The target was a bacterial mRNA interferase: MELNRGDIVIVNLYPKKGDEVGKIRPAVIISGNDENSILDTVILLPFSTDLLDDMFPYRLRIEKRDNLKENSDILINQIRTLSKTRIKEKIAKLSNEEYDLVIQALCKNFQ

The starting nanobody, numbered sequentially like the target, was: QVQLQESGGGLVQPGGSLRLSCAASGFTPSIAFMYWVRQAPGEGREWVSVIQWFGGPTYYADSVKGRFTIARDNVKNTLYLLMDSLKSDDTAVYYCAALEVGIEGGRNKVHWGQGTQVTVSS

All structures and outcomes here were predicted by a model rather than measured, and real binding may differ.

## Trial 1: P29S/V101I

P29S/V101I left predicted binding about the same. In CDR1, serine gave up proline's faint touch on target L39. In CDR3, isoleucine lost target I43 but kept valine's packing along I79, R80 and T81 and its backbone hydrogen bond to T81. The starting nanobody remained the working design.

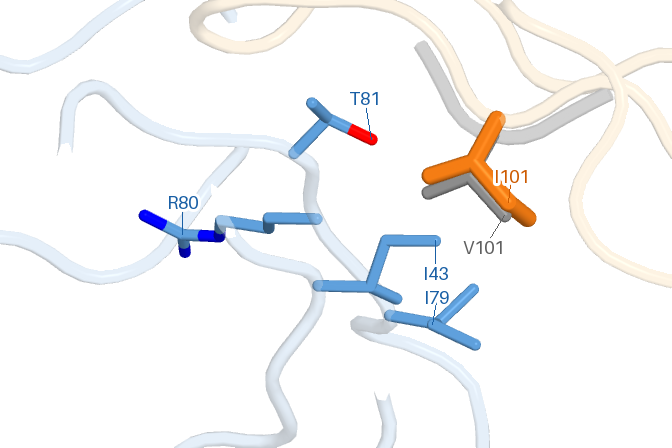
V101I beside target I43, I79, R80 and T81, with the old side chain gray, the new one orange and target residues blue. The close-ups each come from a single predicted structure, whose polar contacts are dashed; the discussion ignores those that don't recur across predictions.

## Trial 2: V101D/E104W

With V101D/E104W, predicted binding was far weaker, and no reliable pose emerged. These CDR3 edits put a charge where valine had packed against target I43 and I79, and removed the glutamate that paired with target R86. Either could have been costly.

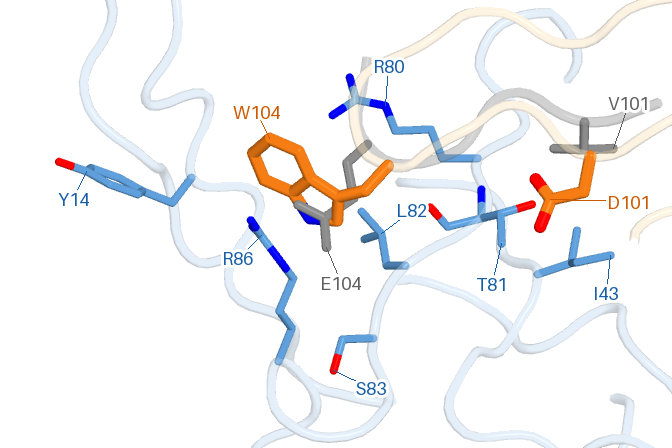
V101D/E104W laid onto the earlier design's pose, near target I43, T81 and R86.

## Trial 3: V50L/E104R

V50L/E104R weakened predicted binding sharply. The larger leucine in CDR2 reached target I103 as well as C107, while binder F33 lost its contact with that isoleucine. At binder position 104, the salt bridge to target R86 gave way to neighboring positive charges, so repulsion probably contributed.

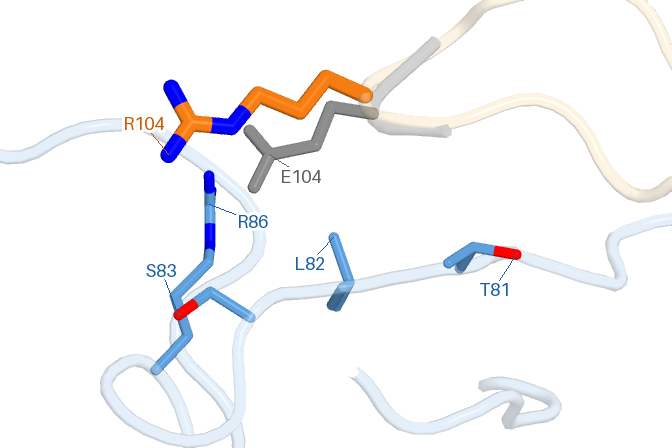
E104R beside target T81, L82, S83 and R86.

## Trial 4: V50T/Q52L

The V50T/Q52L variant was predicted to bind more weakly. Threonine still rested on target C107, but leucine could not reproduce the hydrogen bonds from CDR2's Q52 to target Y99 and the I30 backbone. Binder F33 also lost packing on target I30 and I103.

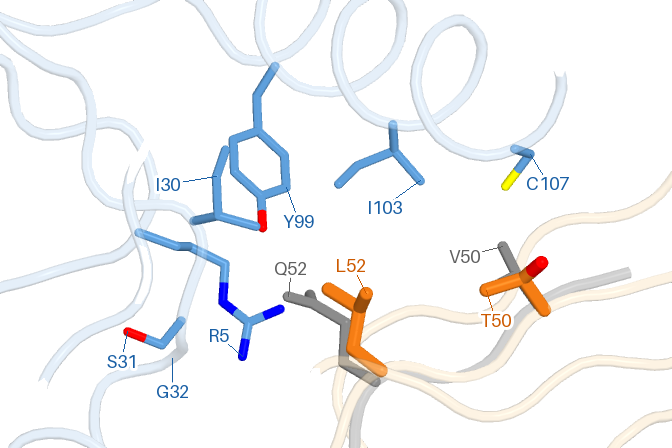
V50T/Q52L near target I30, Y99, I103 and C107.

## Trial 5: A32K/Y59F

A32K/Y59F made predicted binding stronger and became the working design. In CDR1, alanine had only grazed target I43, whereas lysine's long chain packed against it and formed a salt bridge with target E35. In CDR2, phenylalanine stayed on the target helix at Y99 and I103 but lost tyrosine's hydrogen bond to D100. Binder F54 gained target D34 and I38, while binder V101 lost some contact. The new charge pair plausibly helped, though neither edit was tested alone.

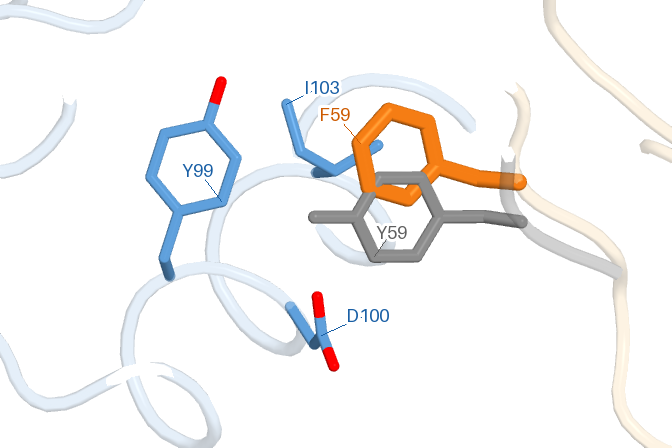
Y59F against target Y99, D100 and I103.

## Trial 6: F54Y/F59M

After F54Y/F59M, predicted binding was weaker, and the pair was dropped. CDR2's F54 had covered target D34, E35 and I38, but the more polar tyrosine retained only E35. Methionine traded target Y99 for D100. Both changes appeared to sacrifice nonpolar packing.

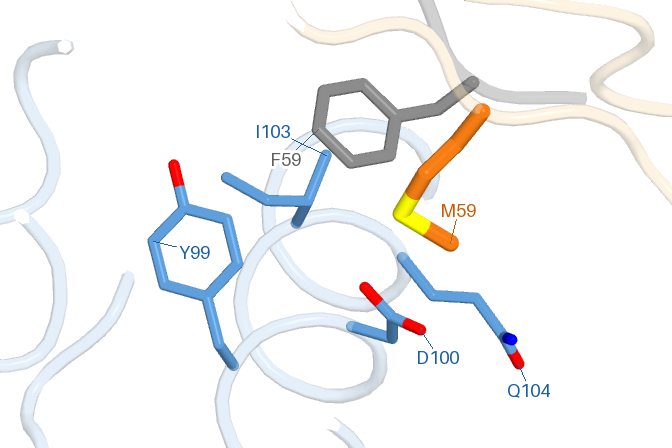
F59M near target Y99, D100, I103 and Q104.

## Trial 7: G102Y/N108V

G102Y/N108V gave stronger predicted binding, and both CDR3 edits entered the working design. Valine exchanged asparagine's hydrogen bond to the target I79 backbone for hydrophobic packing on target F110. Tyrosine lost glycine's backbone hydrogen bond with target T81 and merely brushed it, while binder V101 recovered its own bond there. The valine looked the likelier contributor, but this trial could not separate them.

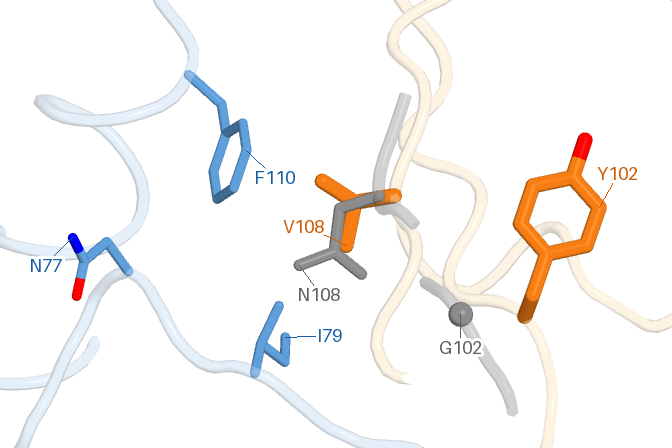
G102Y/N108V with target N77, I79 and F110.

## Trial 8: K32Y/F59Y

For K32Y/F59Y, predicted binding came out weaker, so neither edit was kept. Binder Y32 packed on target I30, I43 and I79 and hydrogen-bonded to the I30 backbone, and binder Y59 restored the bond to target D100. Those gains apparently failed to repay the lost salt bridge to target E35 and binder F54's lost packing on target I38 and L39.

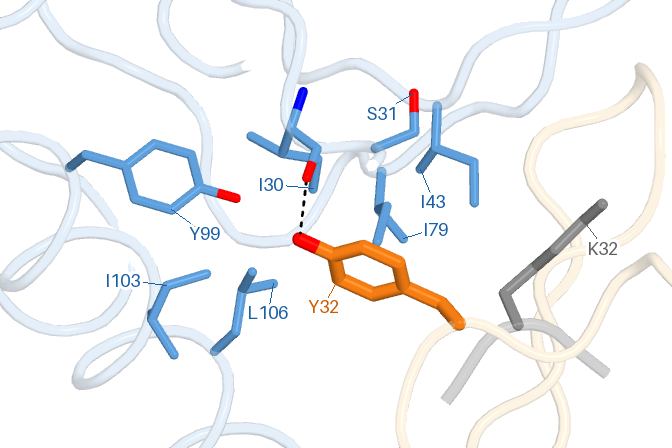
K32Y among target I30, I43 and I79.

## Trial 9: Y35R/G55S

Y35R/G55S made predicted binding much weaker, and the nanobody could not be placed with confidence. CDR1's Y35 had packed on target F110 and hydrogen-bonded to its backbone, while CDR2's G55 had only skimmed target D34. A charge beside that hydrophobic ring may have been unfavorable, but there were no trustworthy new contacts to confirm it.

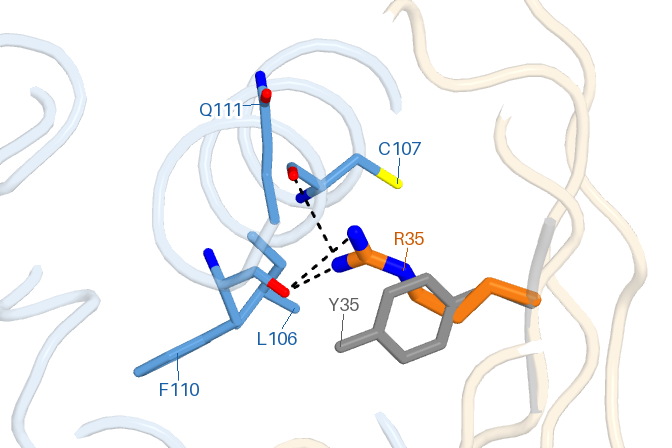
Y35R near target L106, C107, F110 and Q111.

## Trial 10: Q52K/G55P

With Q52K/G55P, predicted binding weakened greatly. Lysine hydrogen-bonded to the target I30 backbone, but proline found no stable contact, and binder K32 lost its salt bridge with target E35. The added lysine may have disturbed that pairing, or proline may have restricted a loop that needed glycine's flexibility.

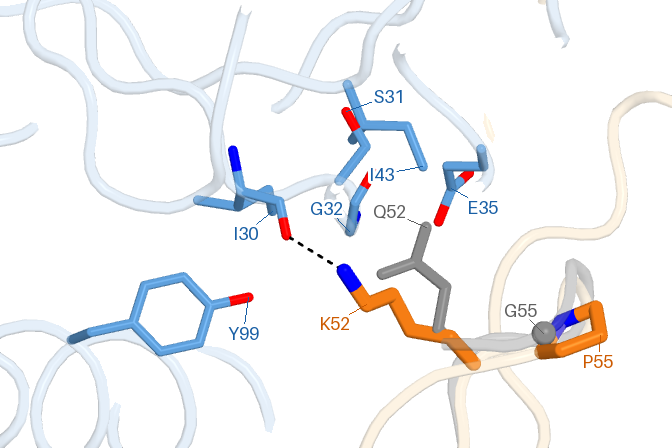
Q52K/G55P near target I30, S31, G32 and E35.

## Trial 11: V50Y/F54Y

V50Y/F54Y produced far weaker predicted binding, with no dependable pose. Binder V50 had sat against target C107, and binder F54 across target D34, E35, I38 and L39. Since the earlier F54Y variant had still docked, crowding by tyrosine at position 50 was a reasonable suspicion.

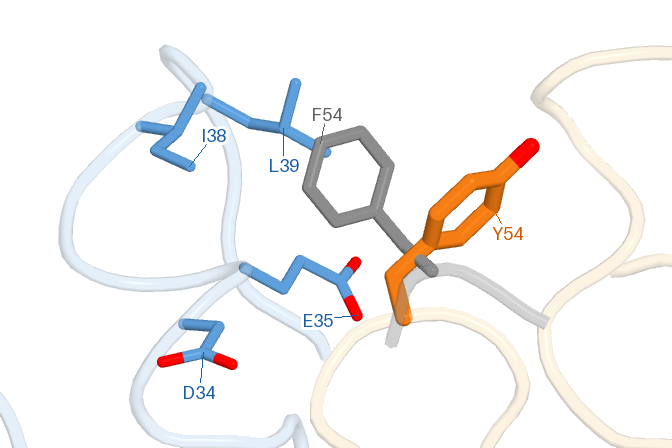
F54Y with target D34, E35, I38 and L39.

## Trial 12: F54Y/G106Y

The F54Y/G106Y variant was predicted to bind much more weakly. In CDR3, Y106 turned glycine's glancing contact into packing on target E20, Q78, I79 and R80, with hydrogen bonds to R80 and the V21 backbone. Binder Y54 gained a backbone bond to target R5 but left D34, I38 and L39. Binder F33 also lost target L106, and binder V101 its bond to target T81. The new contacts seemed not to offset these disruptions.

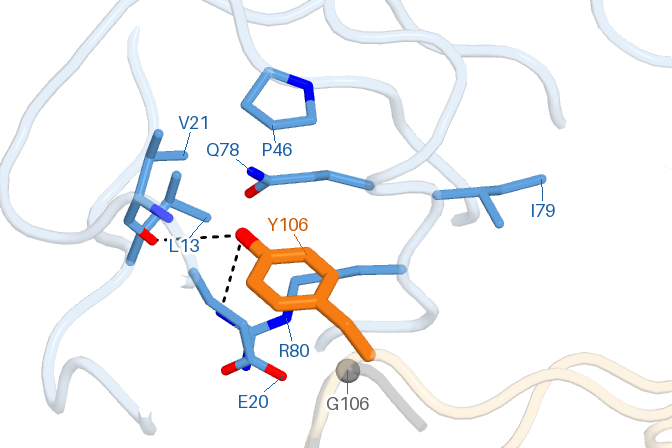
G106Y among target E20, V21, Q78, I79 and R80.

## Trial 13: P57T/V101I

P57T/V101I weakened predicted binding. In CDR2, threonine scarcely reached target R5, just like proline. Isoleucine kept valine's packing but this time lost the backbone hydrogen bond to target T81, and framework R45 stopped packing on target Q111. Those losses may have mattered, though neither edit could be singled out.

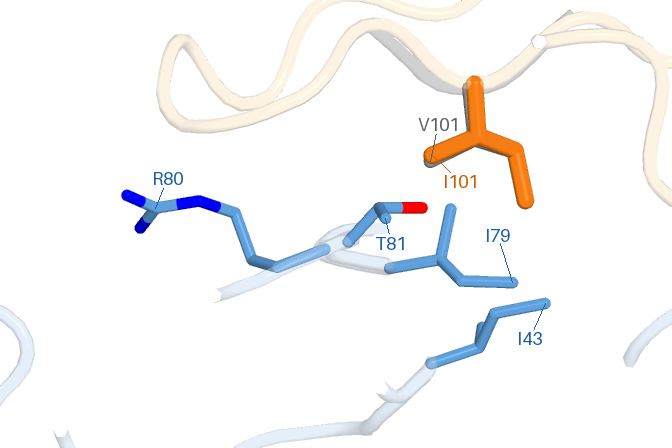
V101I near target I43, I79, R80 and T81.

## Trial 14: F54R/I103L

Following F54R/I103L, predicted binding was weaker. The leucine in CDR3 kept target T81 and added L82. Arginine, like tyrosine before it, packed only on target E35, again suggesting that the patch around target I38 and L39 preferred a wholly nonpolar ring.

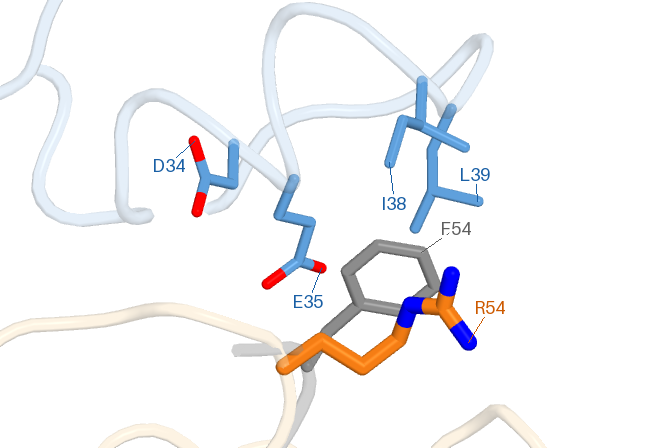
F54R beside target D34, E35, I38 and L39.

## Trial 15: P57D/Y102G

P57D/Y102G strengthened predicted binding and became the working design. Aspartate turned proline's marginal contact with target R5 into a salt bridge, a plausible source of the gain. The restored glycine touched target T81 as lightly as tyrosine had, suggesting that the ring had added little. Binder V108 also gained packing on target I79.

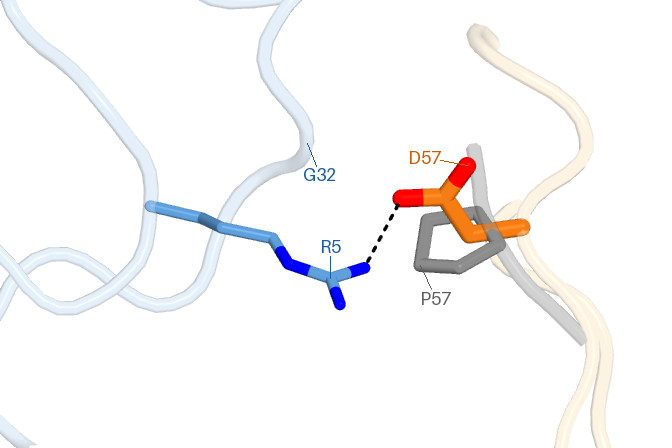
P57D with target R5 and G32.

## Trial 16: Y35F/F59W

With Y35F/F59W, predicted binding was essentially unchanged, and the working design stood. Lacking the hydroxyl, binder F35 lost the bond to the target F110 backbone and packed on C107 instead. Tryptophan kept target Y99 and I103 and added a hydrogen bond to D100, while binder Q52 lost its bond to Y99. Gains and losses may have canceled.

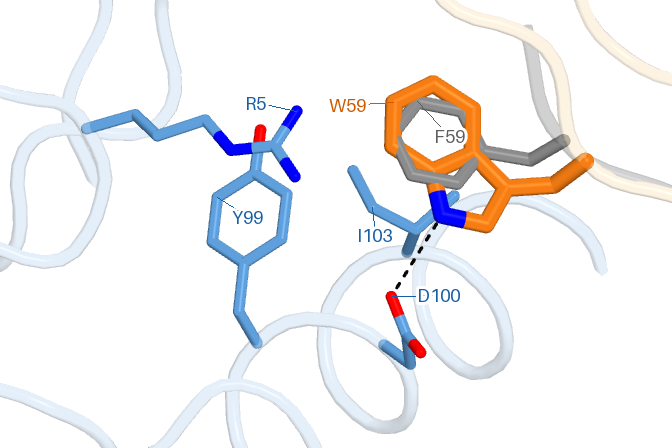
F59W near target R5, Y99, D100 and I103.

## Trial 17: V101I/V110W

V101I/V110W led to weaker predicted binding. Isoleucine preserved valine's contacts. The tryptophan in CDR3 reached target Q111 as well as F110, but binder Y35 lost its packing and hydrogen bond with F110. The bulky ring may have displaced that tyrosine.

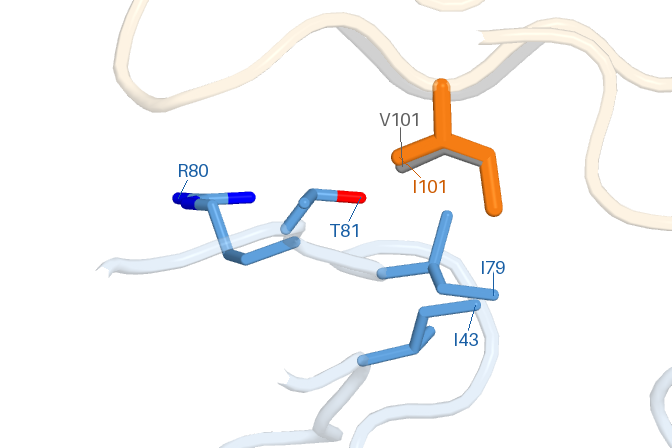
V101I alongside target I43, I79, R80 and T81.

## Trial 18: F33W/V50M

For F33W/V50M, predicted binding was far weaker. The tryptophan in CDR1 still met target L106, and methionine still met target C107, so the direct contacts did not explain the drop. Binder I103 lost target T41 and T81, hinting that the extra bulk shifted the fit elsewhere.

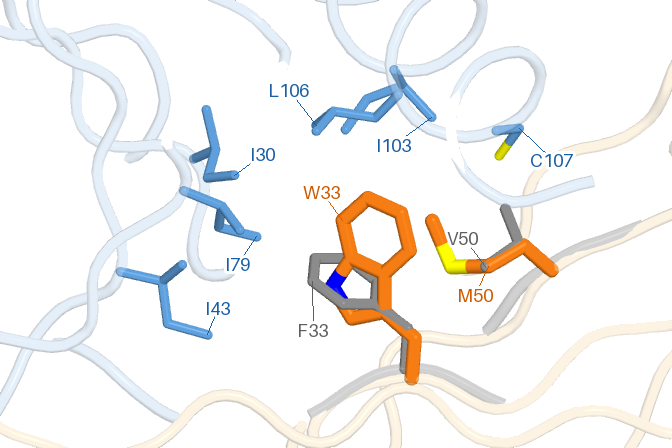
F33W/V50M near target I30, I103, L106 and C107.

## The final design

The best variant was the working design from trial 15. It carried A32K/P57D/Y59F/N108V, and its predicted binding was far stronger than the start's, with a confidently modelled interface.

Its sequence was: QVQLQESGGGLVQPGGSLRLSCAASGFTPSIKFMYWVRQAPGEGREWVSVIQWFGGDTFYADSVKGRFTIARDNVKNTLYLLMDSLKSDDTAVYYCAALEVGIEGGRVKVHWGQGTQVTVSS

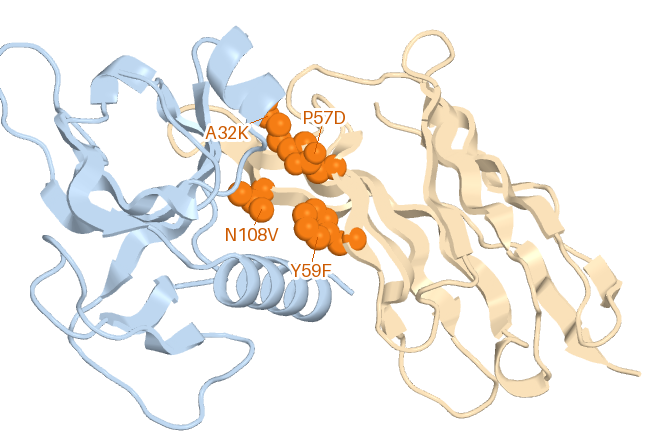
The whole final complex, with the target pale blue, the binder pale orange and side chains that differ from the start as orange spheres.

## What the predictions favored

Because edits came in pairs, preferences at single positions remained inferences. The predictions favored complementary charges: binder K32 facing target E35, D57 facing target R5, and E104 facing target R86.

Against the target's helices, they favored phenylalanine at binder position 54, an aromatic ring at 59, and compact valines at 50, 108 and 110. Binder F33 covered target L106, while Y35 and Q52 supplied hydrogen bonds. In CDR3, V101, I103 and E104 held the target strand around T81 through packing and backbone bonds, and framework V37, R45, W47 and W112 surrounded target Q111.

The changes to avoid were those seen in variants with weaker predicted binding: lost or reversed charge pairs, polar replacements for binder F54, charges at 35 or 101, substitutions at Q52 or G55, and extra bulk at 33, 50, 106 or 110. Overall, the predictions favored well-placed charges and modest hydrophobic side chains that left their neighbors' packing largely intact.